# Nanobody design against a DUF6970 domain-containing protein from the SAR202 cluster

Target sequence: MAKWVADLEAGKVEFPPQSITKYQYQGQTVYHVVKQCCDQFSDLLDAEGNLIGHPDGGITGRGDGETQFSPSNLKGEEIWQGR

Starting nanobody, numbered sequentially along the chain: QVQLVESGGGLVQAGGSLRLSCAASGNISKTYWMGWYRQTPGSQRELVATILMEEKDYAGNTNYVDSVKGRFTISGDNAKNTVYLQMSSLKPEDTAVYYCNLWFILSSGDEFYFYWGQGTQVTVSS

This is the structural model for those sequences.
Amino acid sequence: MAKWVADLEAGKVEFPPQSITKYQYQGQTVYHVVKQCCDQFSDLLDAEGNLIGHPDGGITGRGDGETQFSPSNLKGEEIWQGR
Amino acid sequence: QVQLVESGGGLVQAGGSLRLSCAASGNISKTYWMGWYRQTPGSQRELVATILMEEKDYAGNTNYVDSVKGRFTISGDNAKNTVYLQMSSLKPEDTAVYYCNLWFILSSGDEFYFYWGQGTQVTVSS
């Protein structure tokens, strides 16, 4: 599915996310989604795909100011890296 | 499988307005992103606007490239899985093929899915 869409875009690709990284965080699986440009907030999703919040990104790098995500000693698993 | 149906493109005079629509159907996650991108011949496809399709209205759910801020508005109708791009104060440099995009993550399979529409031509005459 993703490969098929990428083949349609050959030679000019700008994928929506810059990266998606999976973490085990406080006993739960979460996904951290970083966008490609334009001072966009990052998204943090739970294992069910629900939005937890926007923990970073934006002009200040602090996201929505309400979501804490401190993965400093966690090793993330890269699910997606934009090209 | 997800299908995207775009509409609303066409020829318009500079200073005019157009409204693009993109309706999504198929097996889509509860939370997903939609957006509009545009491309001119010989250039890379560029972001125009994005929206997070989510019931709650969070800050940062919409984003725009600087060149369209104040002129373009992205909006969504979650009940119809449809995104809109209201384009106003159109300029000749807005001429491009506009593509609808939808993507989401399936956490059960650690899988990332994304889809593109076929594109709709917007031509702004001077």
């Amino acid at each position: 599915m993703a490969k098929w869409v990428a083949d349609l875009e050959a030679g000019k690709v700008e994928f929506p996310p810059q990266s998606i990284t999976k973490y085990q965080y406080q006993g739960q699986t979460v996904y951290h989604v970083v966008k490609q440009c334009c001072d966009q907030f990052s998204d943090l999703l739970d294992a069910e795909g629900n939005l937890i919040g926007h923990p970073d990104g934006g002009i200040t790098g602090r996201g929505d100011g309400e979501t804490q995500f401190s993965p400093s000693n966690l090793k993330g698993e890269e699910i997606w890296q934009g090209r | 499988q997800v299908q995207l149906v775009e509409s609303g493109g066409g020829l318009v005079q500079a200073g005019g307005s157009l409204r693009l629509s993109c309706a999504a159907s198929g097996n889509i996650s509860k939370t997903y992103w939609m957006g509009w991108y545009r491309q001119t011949p010989g250039s890379q496809r560029e972001l125009v606007a994005t929206i997070l399709m989510e019931e709650k209205d969070y800050a940062g759910n919409t984003n725009y490239v600087d060149s369209v801020k104040g002129r373009f508005t992205i909006s969504g109708d979650n009940a119809k899985n449809t995104v809109y791009l209201q384009m106003s104060s159109l300029k000749p440099e807005d001429t491009a093929v506009y593509y609808c995009n939808l993507w989401f993550i399936l956490s059960s399979g650690d899988e990332f899915y994304f889809y593109w529409g076929q594109g709709t031509q917007v031509t702004v005459s001077s």

All structures and effects on binding described here come from computational prediction, not from experiment.

## CDR1 and the tip of CDR3

The first candidate, K30Y, is predicted to be deleterious. Binder K30, in CDR1, only grazes target N50, and with tyrosine there the model cannot place the nanobody reliably. So faint a contact does not explain the result, although a rigid ring may be harder to accommodate than a flexible lysine. The starting sequence remains the working design.

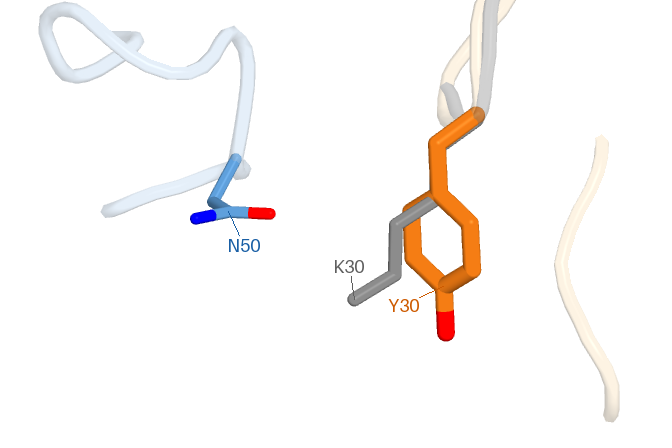
K30Y overlaid on the earlier pose near target N50, with the old side chain gray, the new one orange and target residues blue. Each close-up shows one of several predicted models, with close polar atoms joined by dashes; the description keeps to bonds found in a majority of the models.

S107T, in CDR3, ranks far higher. The serine rests against target Y31 and A47 and hydrogen bonds to the A47 backbone. Threonine keeps that bond and the Y31 packing, and its own backbone now hydrogen bonds to Y31. Binder D110 also gains packing on Y31, while binder L47 and E54 reach target C38 and L51. Branching at the beta carbon restricts backbone motion and may steady the loop. S107T enters the working design.

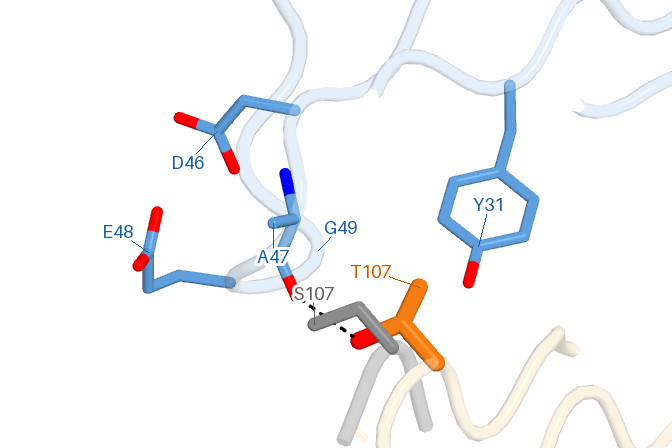
S107T beside target Y31 and residues D46 to G49.

Further along CDR3, D110N is computed to be unfavorable. The aspartate forms a salt bridge with target K22, packs against target K22, Y31 and I79, and makes hydrogen bonds to Y31 and, backbone to backbone, to target K3. Asparagine retains only the Y31 bond and the I79 packing. Removing the charge should ease repulsion from nearby target E77, but in this background the lost contacts appear to matter more. D110 stays.

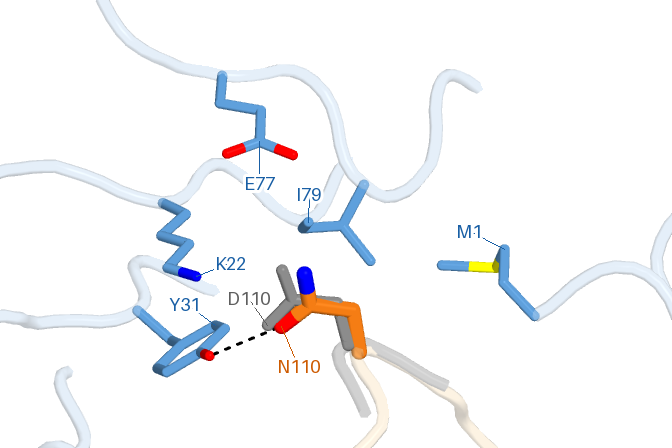
D110N among target K22, Y31, E77 and I79.

## The CDR3 loop and its flanks

The candidate L52I+D110T+Y115L ranks lower and is set aside. In CDR2, isoleucine only brushes target L51, where leucine packs against it. In CDR3, T110 gives up the salt bridge and hydrogen bonds of the aspartate, and L115 loses the tyrosine's contact with target D7. Binder T107 also lets go of target Y31 and A47. With contacts weakened at every mutated site, the cost cannot be assigned to any one mutation.

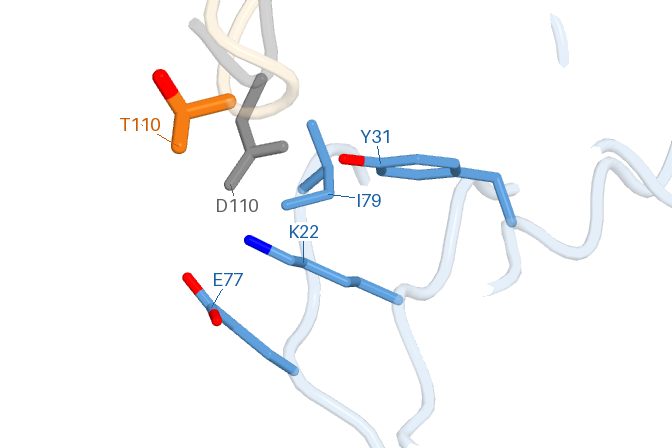
D110T with target K22, Y31, E77 and I79.

Y115H is predicted to be neutral. The tyrosine, late in CDR3, lies against target D7, whereas histidine lies against target W4, which binder Y113 now touches as well. This even exchange suggests that the D7 contact is dispensable. The working design keeps Y115.

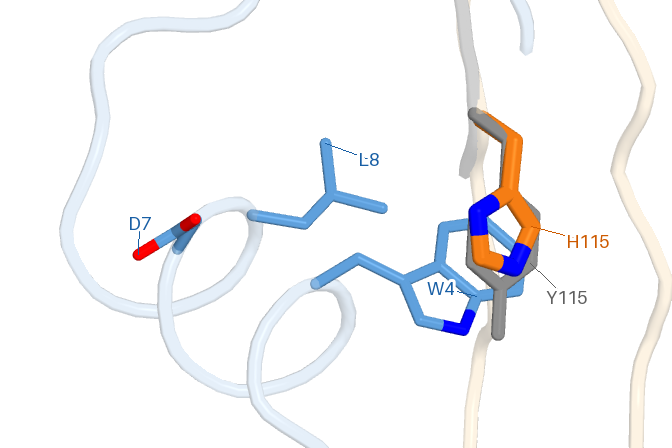
Y115H near target W4, D7 and L8.

With T107V, the ranking is about the same. Valine resembles threonine in shape but has no hydroxyl. The hydrogen bond to the target A47 backbone disappears, while the backbone bond and packing with target Y31 persist, and new packing reaches target E48 and G49. Since valine matches threonine and serine falls well short, the branched shape probably matters more than the hydroxyl. T107 is retained.

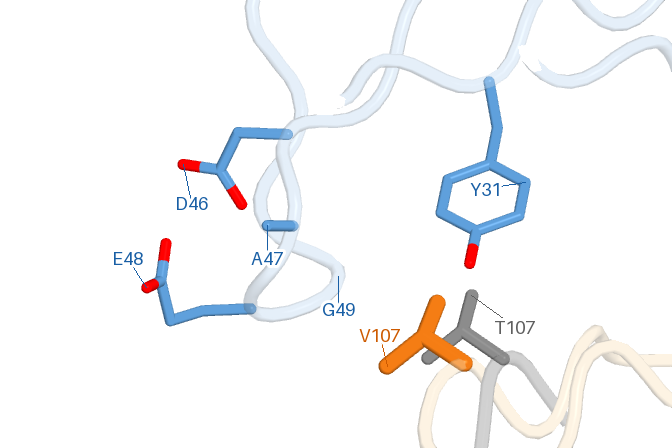
T107V beside target Y31, A47, E48 and G49.

D110T+F112I+Y113L, all within CDR3, is expected to hurt. Binder F112 spreads across target W4, P16, P17, I20 and W80 and forms a backbone hydrogen bond with target V5. Isoleucine holds only I20 and W80. Meanwhile T110 has no salt bridge to target K22, L113 loses the tyrosine's packing on V5, and the nanobody shifts on the target. Any of these losses could contribute, and none of the mutations is kept.

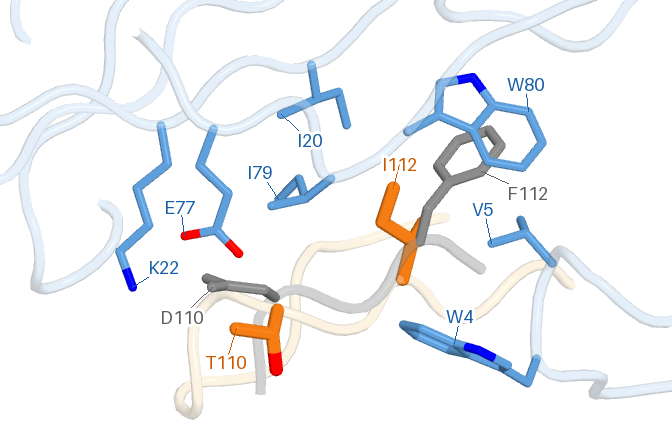
F112I and D110T with target W4, V5, I20, K22, E77, I79 and W80.

D110L is predicted to be strongly deleterious, and it is dropped. The aspartate's interactions with target K22 and Y31 give way to a complex with no dependable orientation. Leucine can neither pair with a charge nor hydrogen bond through its side chain. Asparagine still bonds to Y31 and costs less, which suggests that this site needs a polar group despite the neighboring target I79.

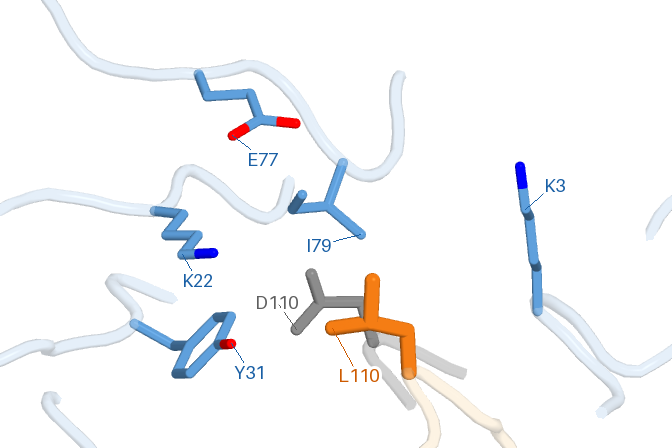
D110L among target K3, K22, Y31, E77 and I79.

The candidate Y113S ranks lower than the working design. The CDR3 tyrosine packs against target V5, but serine makes no lasting contact, and neighboring binder F114 loses its packing on target P16. The ring may both cover the valine and help position the adjacent stretch of loop. Y113 remains.

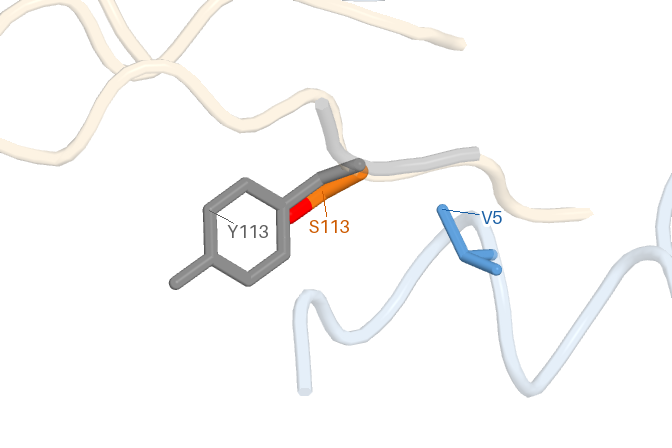
Y113S next to target V5.

## Nonpolar contacts across the CDRs

In CDR1, W33K is computed to be highly unfavorable. The tryptophan packs against target D43 and L45 and hydrogen bonds to D43, while the lysine variant has no well-defined binding mode. A positive charge might seem a good partner for an aspartate, but lysine lacks the broad, flat surface of an indole and is costly to bury. That probably outweighs any attraction, and W33 is kept.

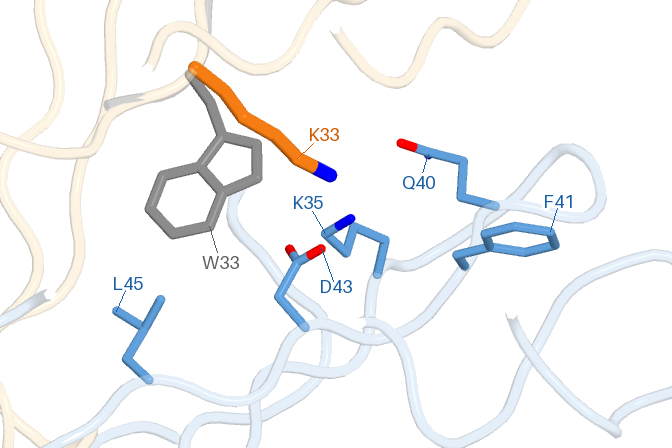
W33K overlaid on the earlier pose, with target K35, Q40, F41, D43 and L45.

T50W+A59L+T107S is expected to hurt binding. In CDR2, W50 replaces a hydrogen bond to target Q40 with packing on target P16 and Q40, and L59 loses the alanine's faint touch on target F41. In CDR3, S107 leaves target Y31 and merely rests on target A47, and the whole pose shifts. The decline is consistent with the earlier advantage of threonine over serine, though the CDR2 mutations may share responsibility. The working design is unchanged.

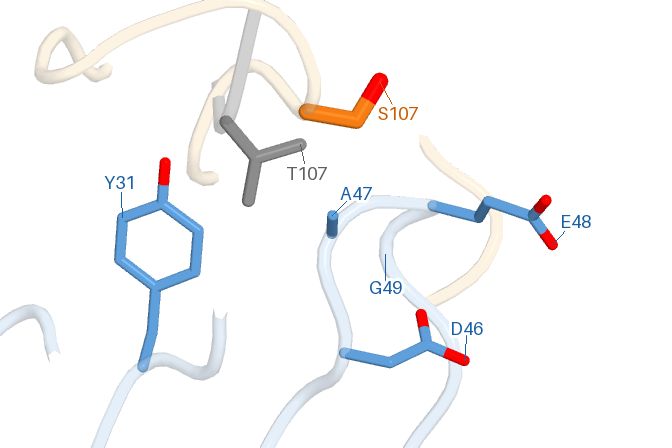
T107S beside target Y31 and residues D46 to G49.

I105T ranks far lower and is not adopted. The CDR3 isoleucine packs against target I20, and with threonine the model finds no convincing arrangement of the complex. Both side chains are beta-branched, but threonine is shorter and carries a hydroxyl. The likely problem is a polar group in place of a snug hydrocarbon contact.

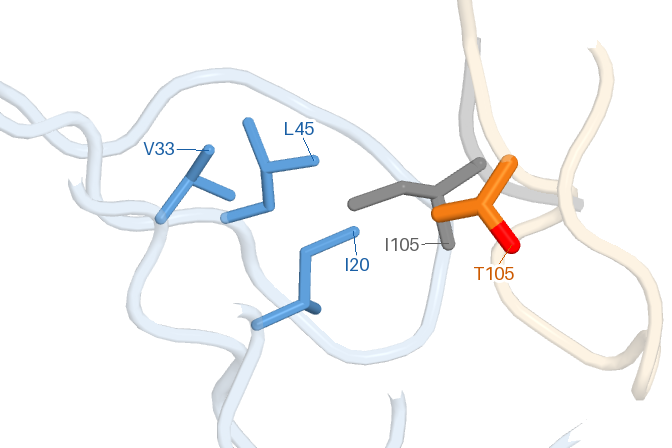
I105T overlaid on the earlier pose, with target I20, V33 and L45.

For F112Y, the predicted effect is severely deleterious. Phenylalanine sits among target W4, P16, P17, I20 and W80, yet adding a single hydroxyl leaves the binding mode unresolved. These surroundings are largely nonpolar, so the hydroxyl may lack either room or a hydrogen bonding partner. The mutation is discarded.

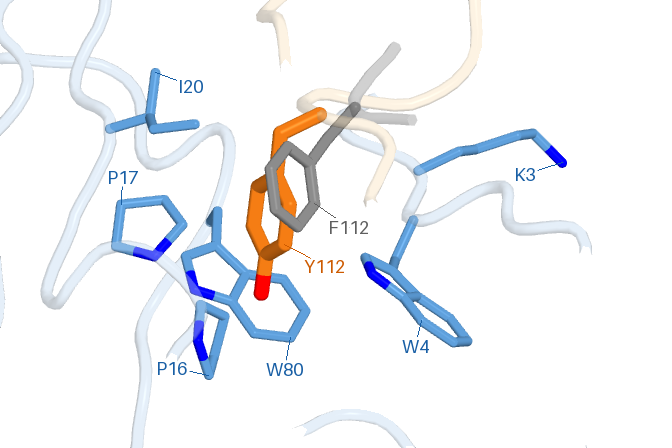
F112Y overlaid on the earlier pose, with target W4, P16, P17, I20 and W80.

## Around the target's G49 loop and W80

K30G+D110N+F112L is predicted to be beneficial and becomes the working design. Binder K30, which by now hydrogen bonds to target N50, becomes a glycine that skims target G49, and adjacent binder T31 gains packing on target L45. N110 gives up the salt bridge with target K22 and the repulsion from target E77 but keeps its bond to target Y31. L112 trades the phenylalanine's wider contacts for packing on target F15, I20 and W80.

D110N alone ranks lower, so the gain presumably comes from the other mutations or from their interplay with it. Glycine may let CDR1 settle differently, and leucine preserves a nonpolar side chain at 112, but neither is tested alone.

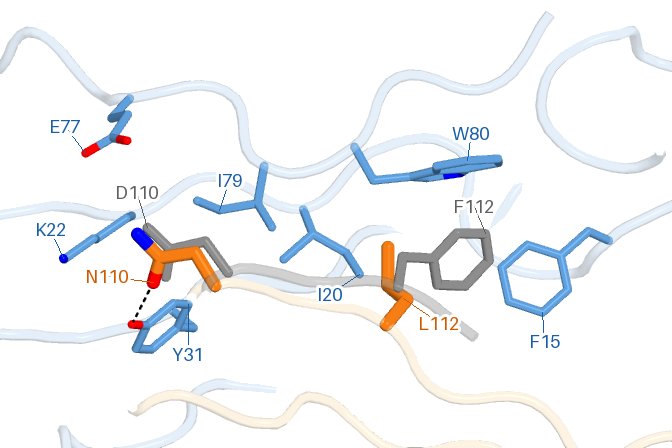
F112L and D110N with target F15, I20, K22, Y31, I79 and W80.

T31S, in CDR1, is expected to hurt considerably. The threonine packs against target L45 and hydrogen bonds to the backbone of target G49 and L51. Serine makes only glancing contact with that loop, even though it still has a hydroxyl. The missing methyl group probably supplies packing and helps orient the residue for hydrogen bonding. T31 stays in place.

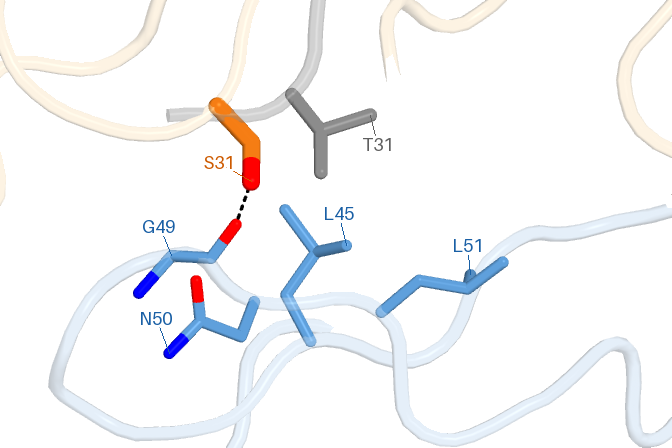
T31S with target L45, G49, N50 and L51.

L112R ranks much lower, so leucine is retained. Where leucine nestles against target F15, I20 and W80, arginine yields no trustworthy pose. Its long, charged side chain would have to shed water to enter this hydrophobic patch, a plausible reason for the penalty.

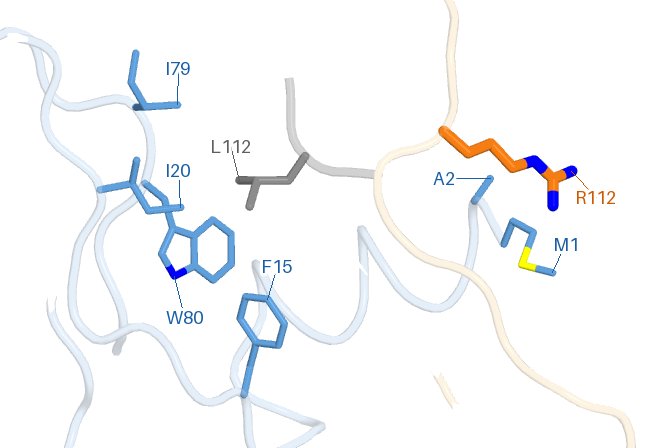
L112R overlaid on the earlier pose, with target F15, I20, I79 and W80.

Y115T is computed to be favorable and is carried forward. In this background the CDR3 tyrosine rests on target M1, while threonine has no persistent partner. Elsewhere, binder T31 moves its packing from target L45 to L51 and loses a hydrogen bond to the target G49 backbone. These contacts do not account for the gain, though the result agrees with Y115H in suggesting that the tyrosine is unnecessary.

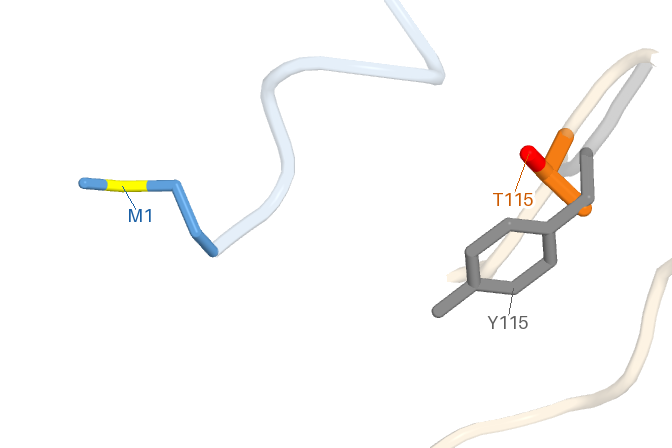
Y115T near target M1.

The mutation L112Y is predicted to be markedly deleterious. Leucine now packs against target F15 and W80, and tyrosine again leaves the model unable to settle on a complex. Seeing this in a second background strengthens the inference that the site tolerates polar groups poorly. L112 is kept.

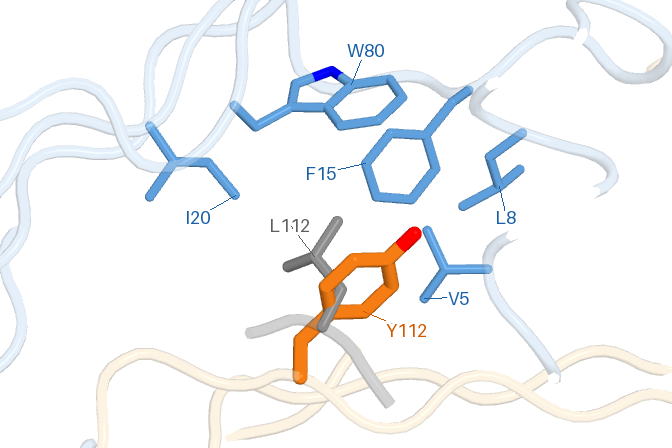
L112Y overlaid on the earlier pose, with target V5, L8, F15, I20 and W80.

E55Y, in CDR2, ranks far lower and is rejected. Neither glutamate nor tyrosine makes steady contact with the target, so direct interactions offer no explanation. Nearby, binder L52 loses its packing on target L51 and binder E54 loses its hydrogen bond to target H54, although binder N61 gains one there. An indirect change in the shape of CDR2 is possible.

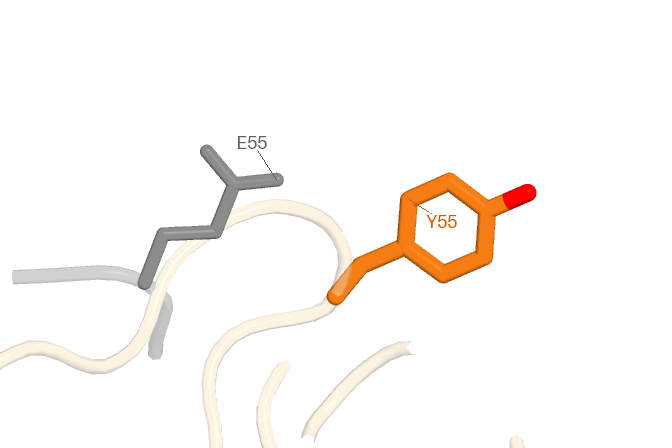
E55Y with the earlier binder overlaid on the new pose and no target residue close enough to draw.

## The interface as a whole

The best design carries K30G+S107T+D110N+F112L+Y115T. It ranks far higher than the starting nanobody, and its interface is predicted with confidence.

Final sequence: QVQLVESGGGLVQAGGSLRLSCAASGNISGTYWMGWYRQTPGSQRELVATILMEEKDYAGNTNYVDSVKGRFTISGDNAKNTVYLQMSSLKPEDTAVYYCNLWFILTSGNELYFTWGQGTQVTVSS

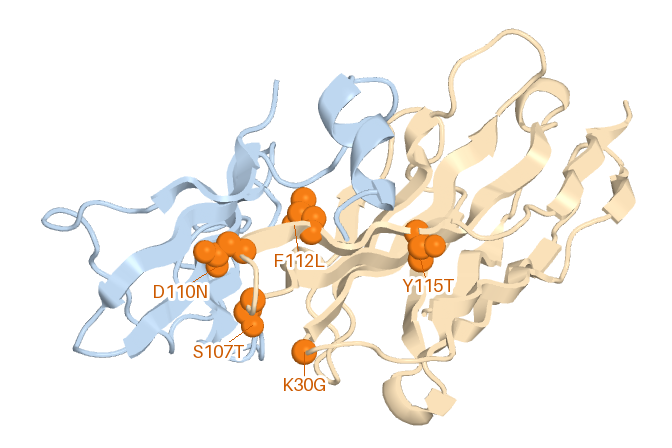
The final complex, with the target pale blue, the binder pale orange and side chains that differ from the start as orange spheres.

The predictions favor a CDR3 that covers the target's hydrophobic surface around F15, I20 and W80, using binder W103, I105, L112 and F114. Position 105 does better with isoleucine than threonine, and 112 suits leucine or phenylalanine. Against target Y31, the model prefers a beta-branched threonine or valine at 107 and a polar hydrogen bonding partner at 110. That partner is aspartate when position 110 is varied alone, though asparagine serves alongside G30 and L112.

In CDR1, the favored residues are T31 against the target's G49 to L51 loop and W33 over target V33, D43 and L45. CDR2 adds contacts with target P16, F41, L51 and H54, and framework residues Y37, L47 and W116 meet target V13 and E14, although none of these contact positions is varied alone. Position 115 needs no aromatic ring.

The changes to avoid, according to the predictions, are tyrosine or arginine at 112, lysine at 33, leucine at 110, and serine at 31, 107 or 113. Tyrosine at 30 or 55 is also disfavored, even though these positions make little or no contact with the target.